# Design review: a minibinder against a Corynebacterium YbjN domain-containing protein

An arginine on a loop was the most distinctive residue of this site on a YbjN domain-containing protein from Corynebacterium. The site also took in a second loop and a set of strands bearing both hydrophobic and charged side chains. All structures and binding outcomes described here were computed, not measured.

Target sequence: MTAASEVTMDRVIAAMRAFDVELGEPQSTAVPGAVVTGINLNGFDVHFILMGGYLIVRADKPTGEKTDDANPALFLSCQNVNQGSPLPKSVVIDRTPELIVRSEVEILIGAGMTDEQLGLNLGAAVDGVLEAQQKVAEVRATFATAES

Starting binder, 94 residues: SEFFDEQSKYISSIEDDDEALDAMLFLVKFLGFSPEAEKMIKELIELVKNGEISKEEFLQKNDYLAHKFRNDKEAVELLRLIKKRSLRVFKRNQ

Predicted complex (target, then binder):
């Protein structure tokens, strides 16, 4: 077990390679030290954001549902899944004209992490946001079955 | 979100208006807007930077976009920041 050290995007990329996931080139933002990267995993846009003592793992999924449909089912599905777990949180984001589902986890990294801690947290976060996305889709599908 | 809030706070502290507009161009690509929203917001910023839009036309386009994307809270806030900086640019160029 190595000593805890600063979590950098290079370390995130290296840790994700252990899961056979090759992240894209890191991109700096306007905020000094804030870095973003990502990958599409099975149709989910997964982003890794390092900023201000936090590592954010975010999965976004376009739903094909439209703002103008005015159907509450997707919103209720996110609420249902969120009630069953303290993390991750899933929400509908209105990216007019389409609705997306965003699931994300924020990891505190300000005190640093060992490589083992980083790998464990990243694996749990990625699995968590993808599982949340799957659960939202499953709950949403039950509304469609009942509607027919 | 924490990401958007920290980015917008930093951008508000930038003294140089052209640098602030450039920072907003970079931010647009990380927010995950729809392709239409991303394109329209980027084009508006570029028009201001290039001096290719009048103040009155800018205000009309900015207000139109804020209404069109009114359900997207990050888009609305970004358009507010763009407006604030752009008005300073127009005043500087009088």

In the starting design, the binder's D72 and E74 formed salt bridges with that arginine, target R95. Binder F3, Y10 and F30 lay against the target's Q27–P32 loop and nearby strands.

## 1. L31→F and K68→M

This pair of changes left the binder less likely to bind than the start, by the model. Binder L31, in helix 2, had made a backbone hydrogen bond to target R95, while K68, in helix 4, had only grazed target T96. The variant could not be placed reliably on the target, so no contacts explained the result, and neither change was kept.

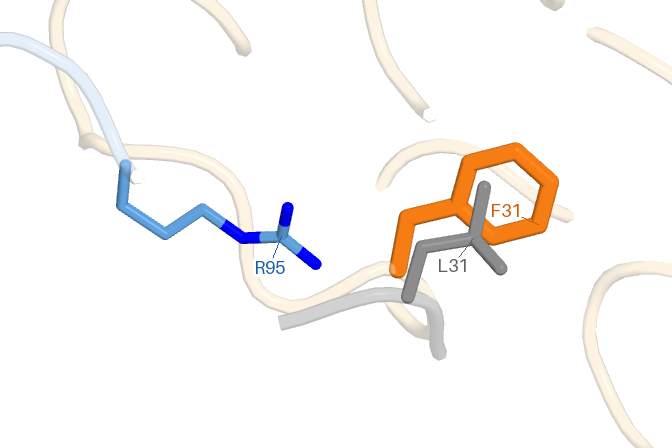
The binder's L31→F change beside target R95, with the old side chain gray, the new one orange and the target blue. These views use one predicted model apiece and draw its polar contacts as dashes; a bond that most other predictions lack is treated as absent in the text.

## 2. Y10→L and F30→Y

Together, these changes were expected to hurt, and the start remained the running best. Binder Y10, in helix 1, had rested on target A30, V31 and P32, and F30, in helix 2, on target Q27, T29 and V36. One change removed an aromatic ring and the other added a hydroxyl. Either could have disturbed packing along this loop, but the model gave no dependable pose to check.

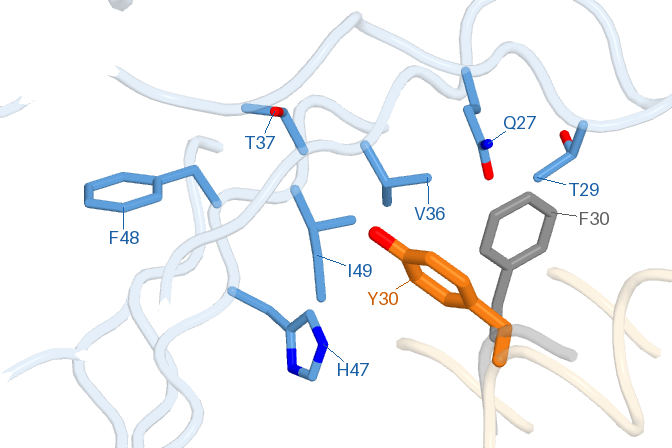
Binder F30→Y with nearby target residues, including Q27, T29, V36 and I49.

## 3. Y10→R

Arginine at position 10 lowered the modelled chance of binding relative to the start and was dropped. The tyrosine had covered the target's nonpolar A30, V31 and P32, whereas the variant's placement was uncertain. A flexible, charged side chain was probably a poor substitute for a broad ring on that patch.

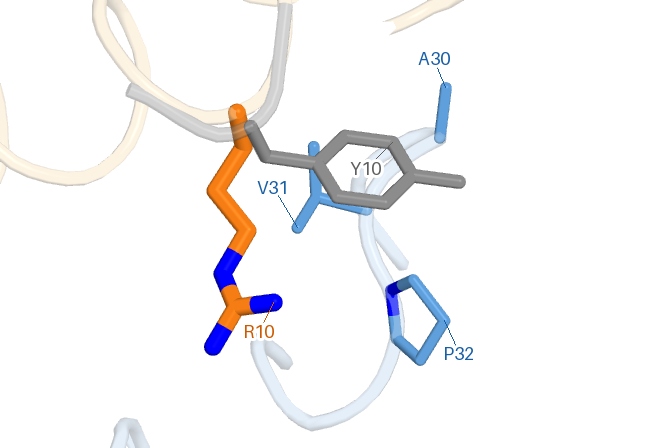
Binder Y10→R beside target A30, V31 and P32.

## 4. G32→Q

With glutamine at position 32, the binder was far more likely to bind, by the model, and this variant became the running best. The glycine, in the loop after helix 2, had offered only a backbone hydrogen bond to target R95. Glutamine kept it and added a hydrogen bond to H47 on a target strand. Its length and amide group apparently let it reach a polar partner while the backbone stayed engaged.

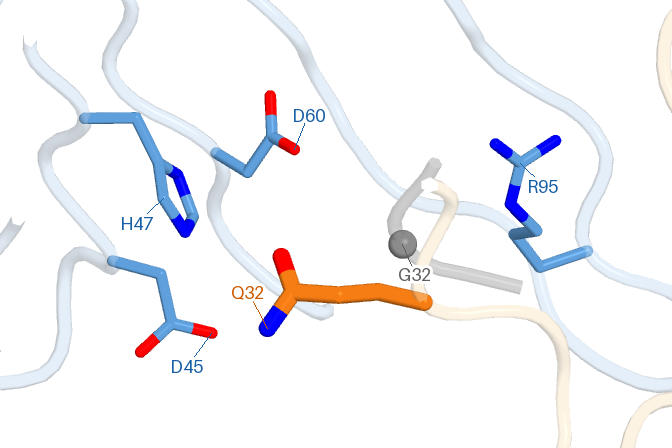
Binder G32→Q among target D45, H47, D60 and R95.

## 5. E2→S and L31→F

These changes were expected to make little difference, and neither was carried forward. Binder E2, in helix 1, had sat close to the like charge of target E106, and serine replaced that pairing with a hydrogen bond. Binder F31 kept the backbone bond to target R95. Elsewhere, binder S1 gained a hydrogen bond to target R58, and binder F26 and L27 met target T29 and A30. These seemingly favorable contacts did not explain the flat result.

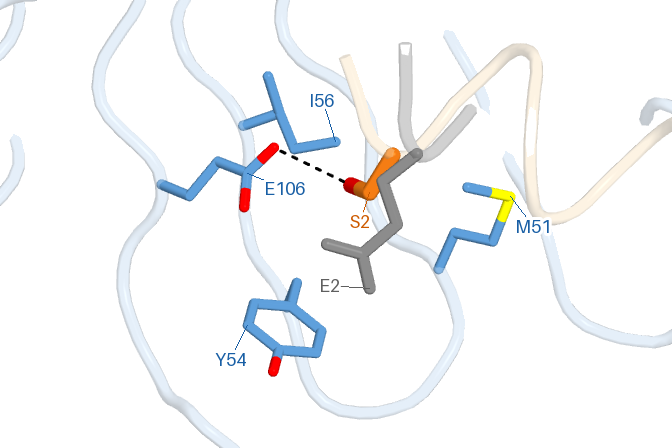
Binder E2→S near target M51, Y54, I56 and E106.

## 6. L31→I and S34→M

The model judged this variant far less likely to bind than the running best, which stood. Binder S34, a loop residue, had hydrogen-bonded to the backbone of target T96; methionine instead leaned on target R95, E98 and I100. The backbone of binder I31 bonded to target R102 as well as R95. The whole pose shifted, taking binder F3 off target T29 and V36 and onto Y54 and I56. Losing the serine's bond may have freed the binder to slide, though the two changes were not separated.

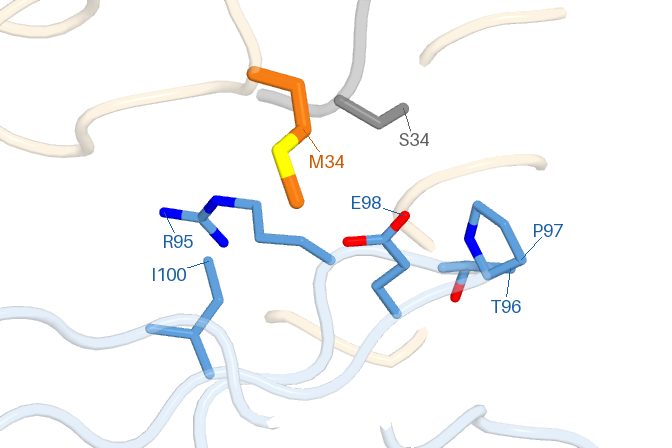
Binder S34→M beside target R95, T96, P97, E98 and I100.

## 7. E2→R and F30→M

This combination was expected to help, and both changes joined Q32 in the running best. Where the binder's glutamate had faced a like charge, arginine formed a salt bridge with target E106 and lay along target Y54 and I56. Binder F30 had been touching target Q27, S28 and T29, while methionine touched only V36. Binder F26 picked up target S28 and T29, and F3 lost target V36. The charge reversal was the more obvious chemical gain, but it was not tested alone.

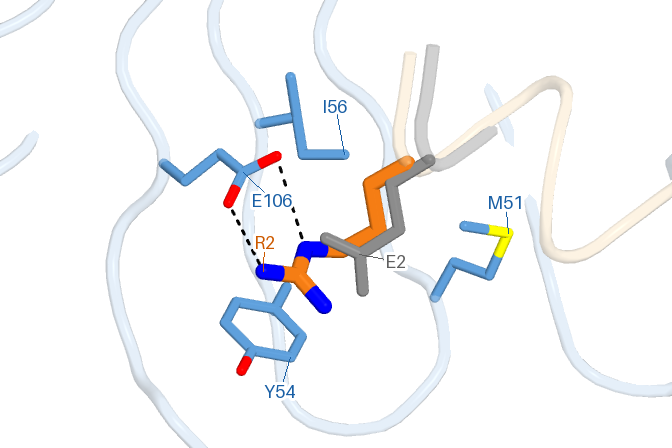
Binder E2→R with target M51, Y54, I56 and E106.

## 8. S34→L

Leucine at position 34 was expected to hurt badly and was not kept. It traded the serine's hydrogen bond to the backbone of target T96 for contact with target E98, and binder Q32 lost its backbone bond to target R95. As with methionine earlier, a larger hydrophobic side chain seemed unable to replace a small hydroxyl-bearing one against this loop.

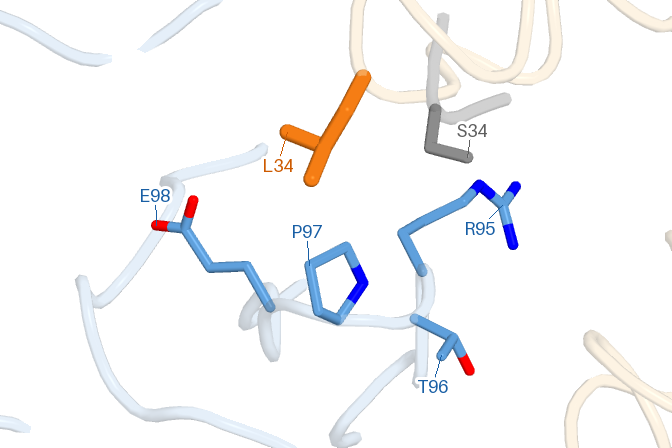
Binder S34→L next to target R95, T96, P97 and E98.

## 9. F26→Q and M30→F

Binding became more likely, by the model, and this variant took over as the running best. Binder F26, in helix 2, had rested against target S28, T29 and A30. Glutamine stayed on T29 and hydrogen-bonded to the backbone of S28. The restored binder F30 spanned target Q27, T29 and V36, where methionine had reached only V36.

Binder F3 regained target V36 and Q7 settled against target T29, although Q7 and I11 lost their contacts with target A30. An amide plausibly suited the loop's backbone, and a ring the surface beside it, but their contributions could not be told apart.

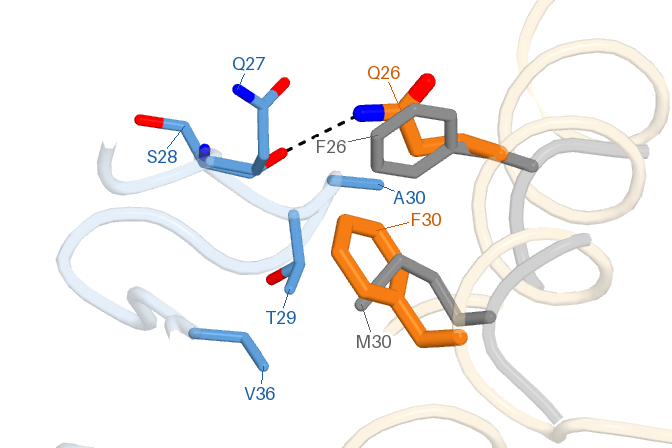
Binder M30→F and F26→Q along target Q27, S28, T29, A30 and V36.

## 10. D72→E

Lengthening this acidic side chain made the binder far less likely to bind, by the model, so aspartate stayed. Binder D72, in the loop before helix 5, had sat against target D94 and R95 and formed a salt bridge with the latter. Glutamate kept the bridge but touched I93 in place of D94.

Binder N71 gained a hydrogen bond to target D94 and left T67, binder S34 lost its bond to target T96, and binder R2 came off target I56. The extra methylene probably upset the fit around the arginine's loop despite preserving the charge.

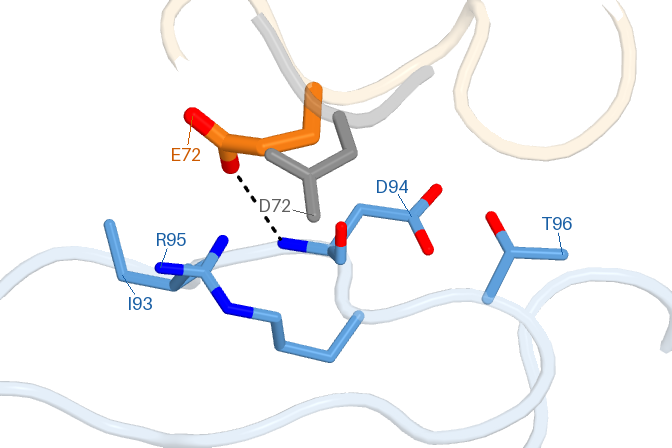
Binder D72→E beside target I93, D94, R95 and T96.

## 11. R2→M and F3→L

These helix 1 changes were expected to hurt, leaving the running best in place. Methionine still touched target Y54 and E106 but gave up I56 and the salt bridge. Leucine kept the phenylalanine's contacts with target I49 and M51 and added I56, while losing T29 and V36.

Binder Q7 and Q26 also left target T29, for M51 and A30 respectively, and Q26 lost its bond to target S28. The missing charge, the missing ring or both could have been responsible.

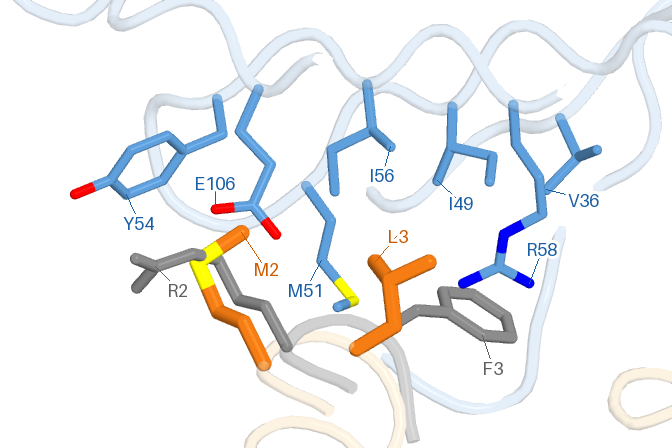
Binder F3→L and R2→M with target residues including V36, I49, M51, Y54, I56 and E106.

## 12. N71→A

Alanine at position 71 left the modelled chance of binding about the same, and the running best kept its asparagine. This binder loop residue had touched target T67 and D94, and alanine retained only D94. The amide and its contact with T67 therefore appeared to contribute little.

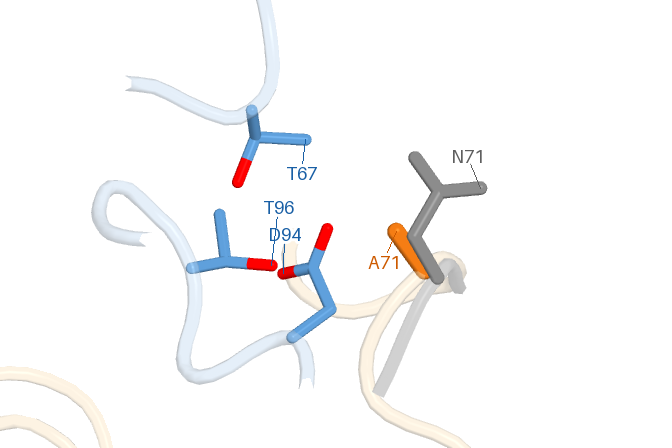
Binder N71→A near target T67, D94 and T96.

## 13. R2→G and Q32→T

By the model, this variant was much less likely to bind, and it was set aside. Glycine only brushed target M51 and E106, losing the arginine's salt bridge and its packing against target Y54 and I56. Threonine kept the backbone bond to target R95 but not the glutamine's bond to target H47, presumably being too short. Glycine may also have loosened the start of helix 1, though the cost could not be divided between the changes.

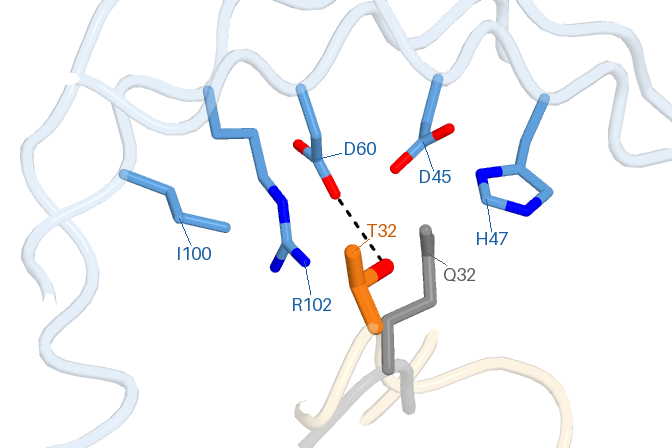
Binder Q32→T among target D45, H47, D60, I100 and R102.

## 14. D72→V

Valine at position 72 was expected to hurt greatly and was discarded. It lay against target R95 and T96, without the aspartate's salt bridge or its contact with target D94. Binder F33 also lost target R95, and binder R2 lost target I56. Taken with the glutamate variant, this suggested that the position needed both a negative charge and a short reach.

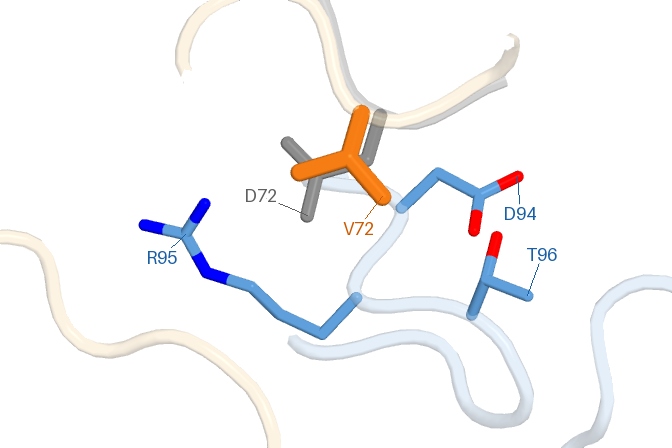
Binder D72→V beside target D94, R95 and T96.

## 15. F30→Y

Adding a hydroxyl to this ring made binding less likely than for the running best, by the model, and phenylalanine stayed. Tyrosine kept target Q27 and gained contact with S28, including a hydrogen bond to its backbone, but left T29 and V36. Binder Q7 likewise traded packing on target T29 for a bond to the backbone of A30. The new hydrogen bonds apparently did not repay the lost packing.

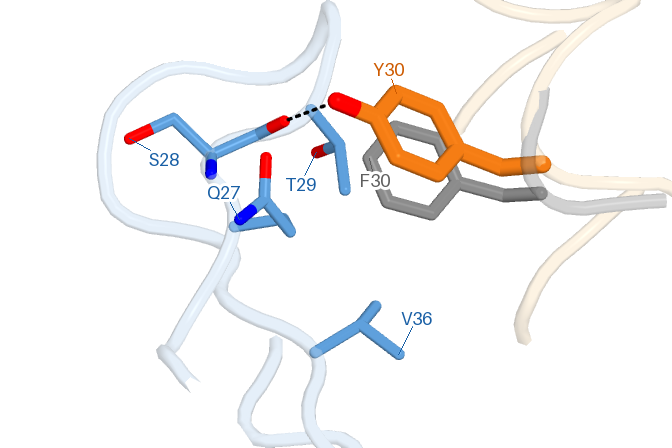
Binder F30→Y with target Q27, S28, T29 and V36.

## The final design

The best design overall was variant 9, which carried E2→R, F26→Q and G32→Q. By the model, it was far more likely to bind than the start, and its interface was predicted with confidence.

Final sequence: SRFFDEQSKYISSIEDDDEALDAMLQLVKFLQFSPEAEKMIKELIELVKNGEISKEEFLQKNDYLAHKFRNDKEAVELLRLIKKRSLRVFKRNQ

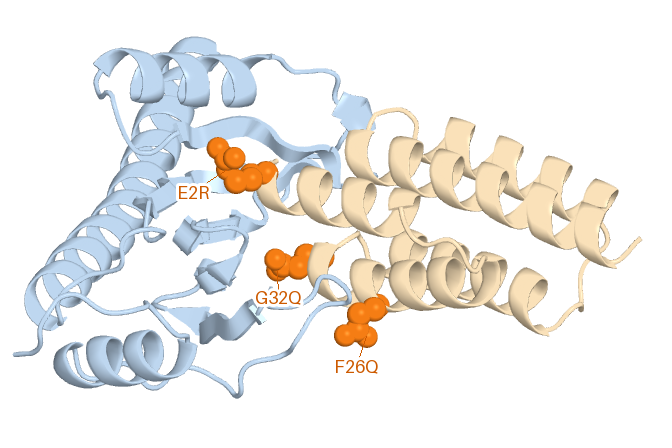
The whole final complex, with the target pale blue, the binder pale orange and the side chains that differ from the start as orange spheres.

## What this target wants from a binder

Around target R95, the predictions favored closely fitted polar side chains. These were binder glutamine at 32 to reach target H47, serine at 34 for the backbone of target T96, and aspartate at 72 for the salt bridge. Bulky hydrophobic residues at 34, and either glutamate or valine at 72, were strongly disfavored, whereas position 71 tolerated alanine. Binder F33 and E74 also engaged the arginine but were never varied.

Along the target's Q27–P32 loop and adjoining strands, the predictions favored binder tyrosine over arginine at 10 and phenylalanine over tyrosine at 30. On the evidence of paired changes only, they also favored phenylalanine at 3, glutamine at 26 for the backbone of target S28, and arginine at 2 opposite target E106. On this side of the site, the trade they argued against was giving up aromatic packing, even in return for a new hydrogen bond.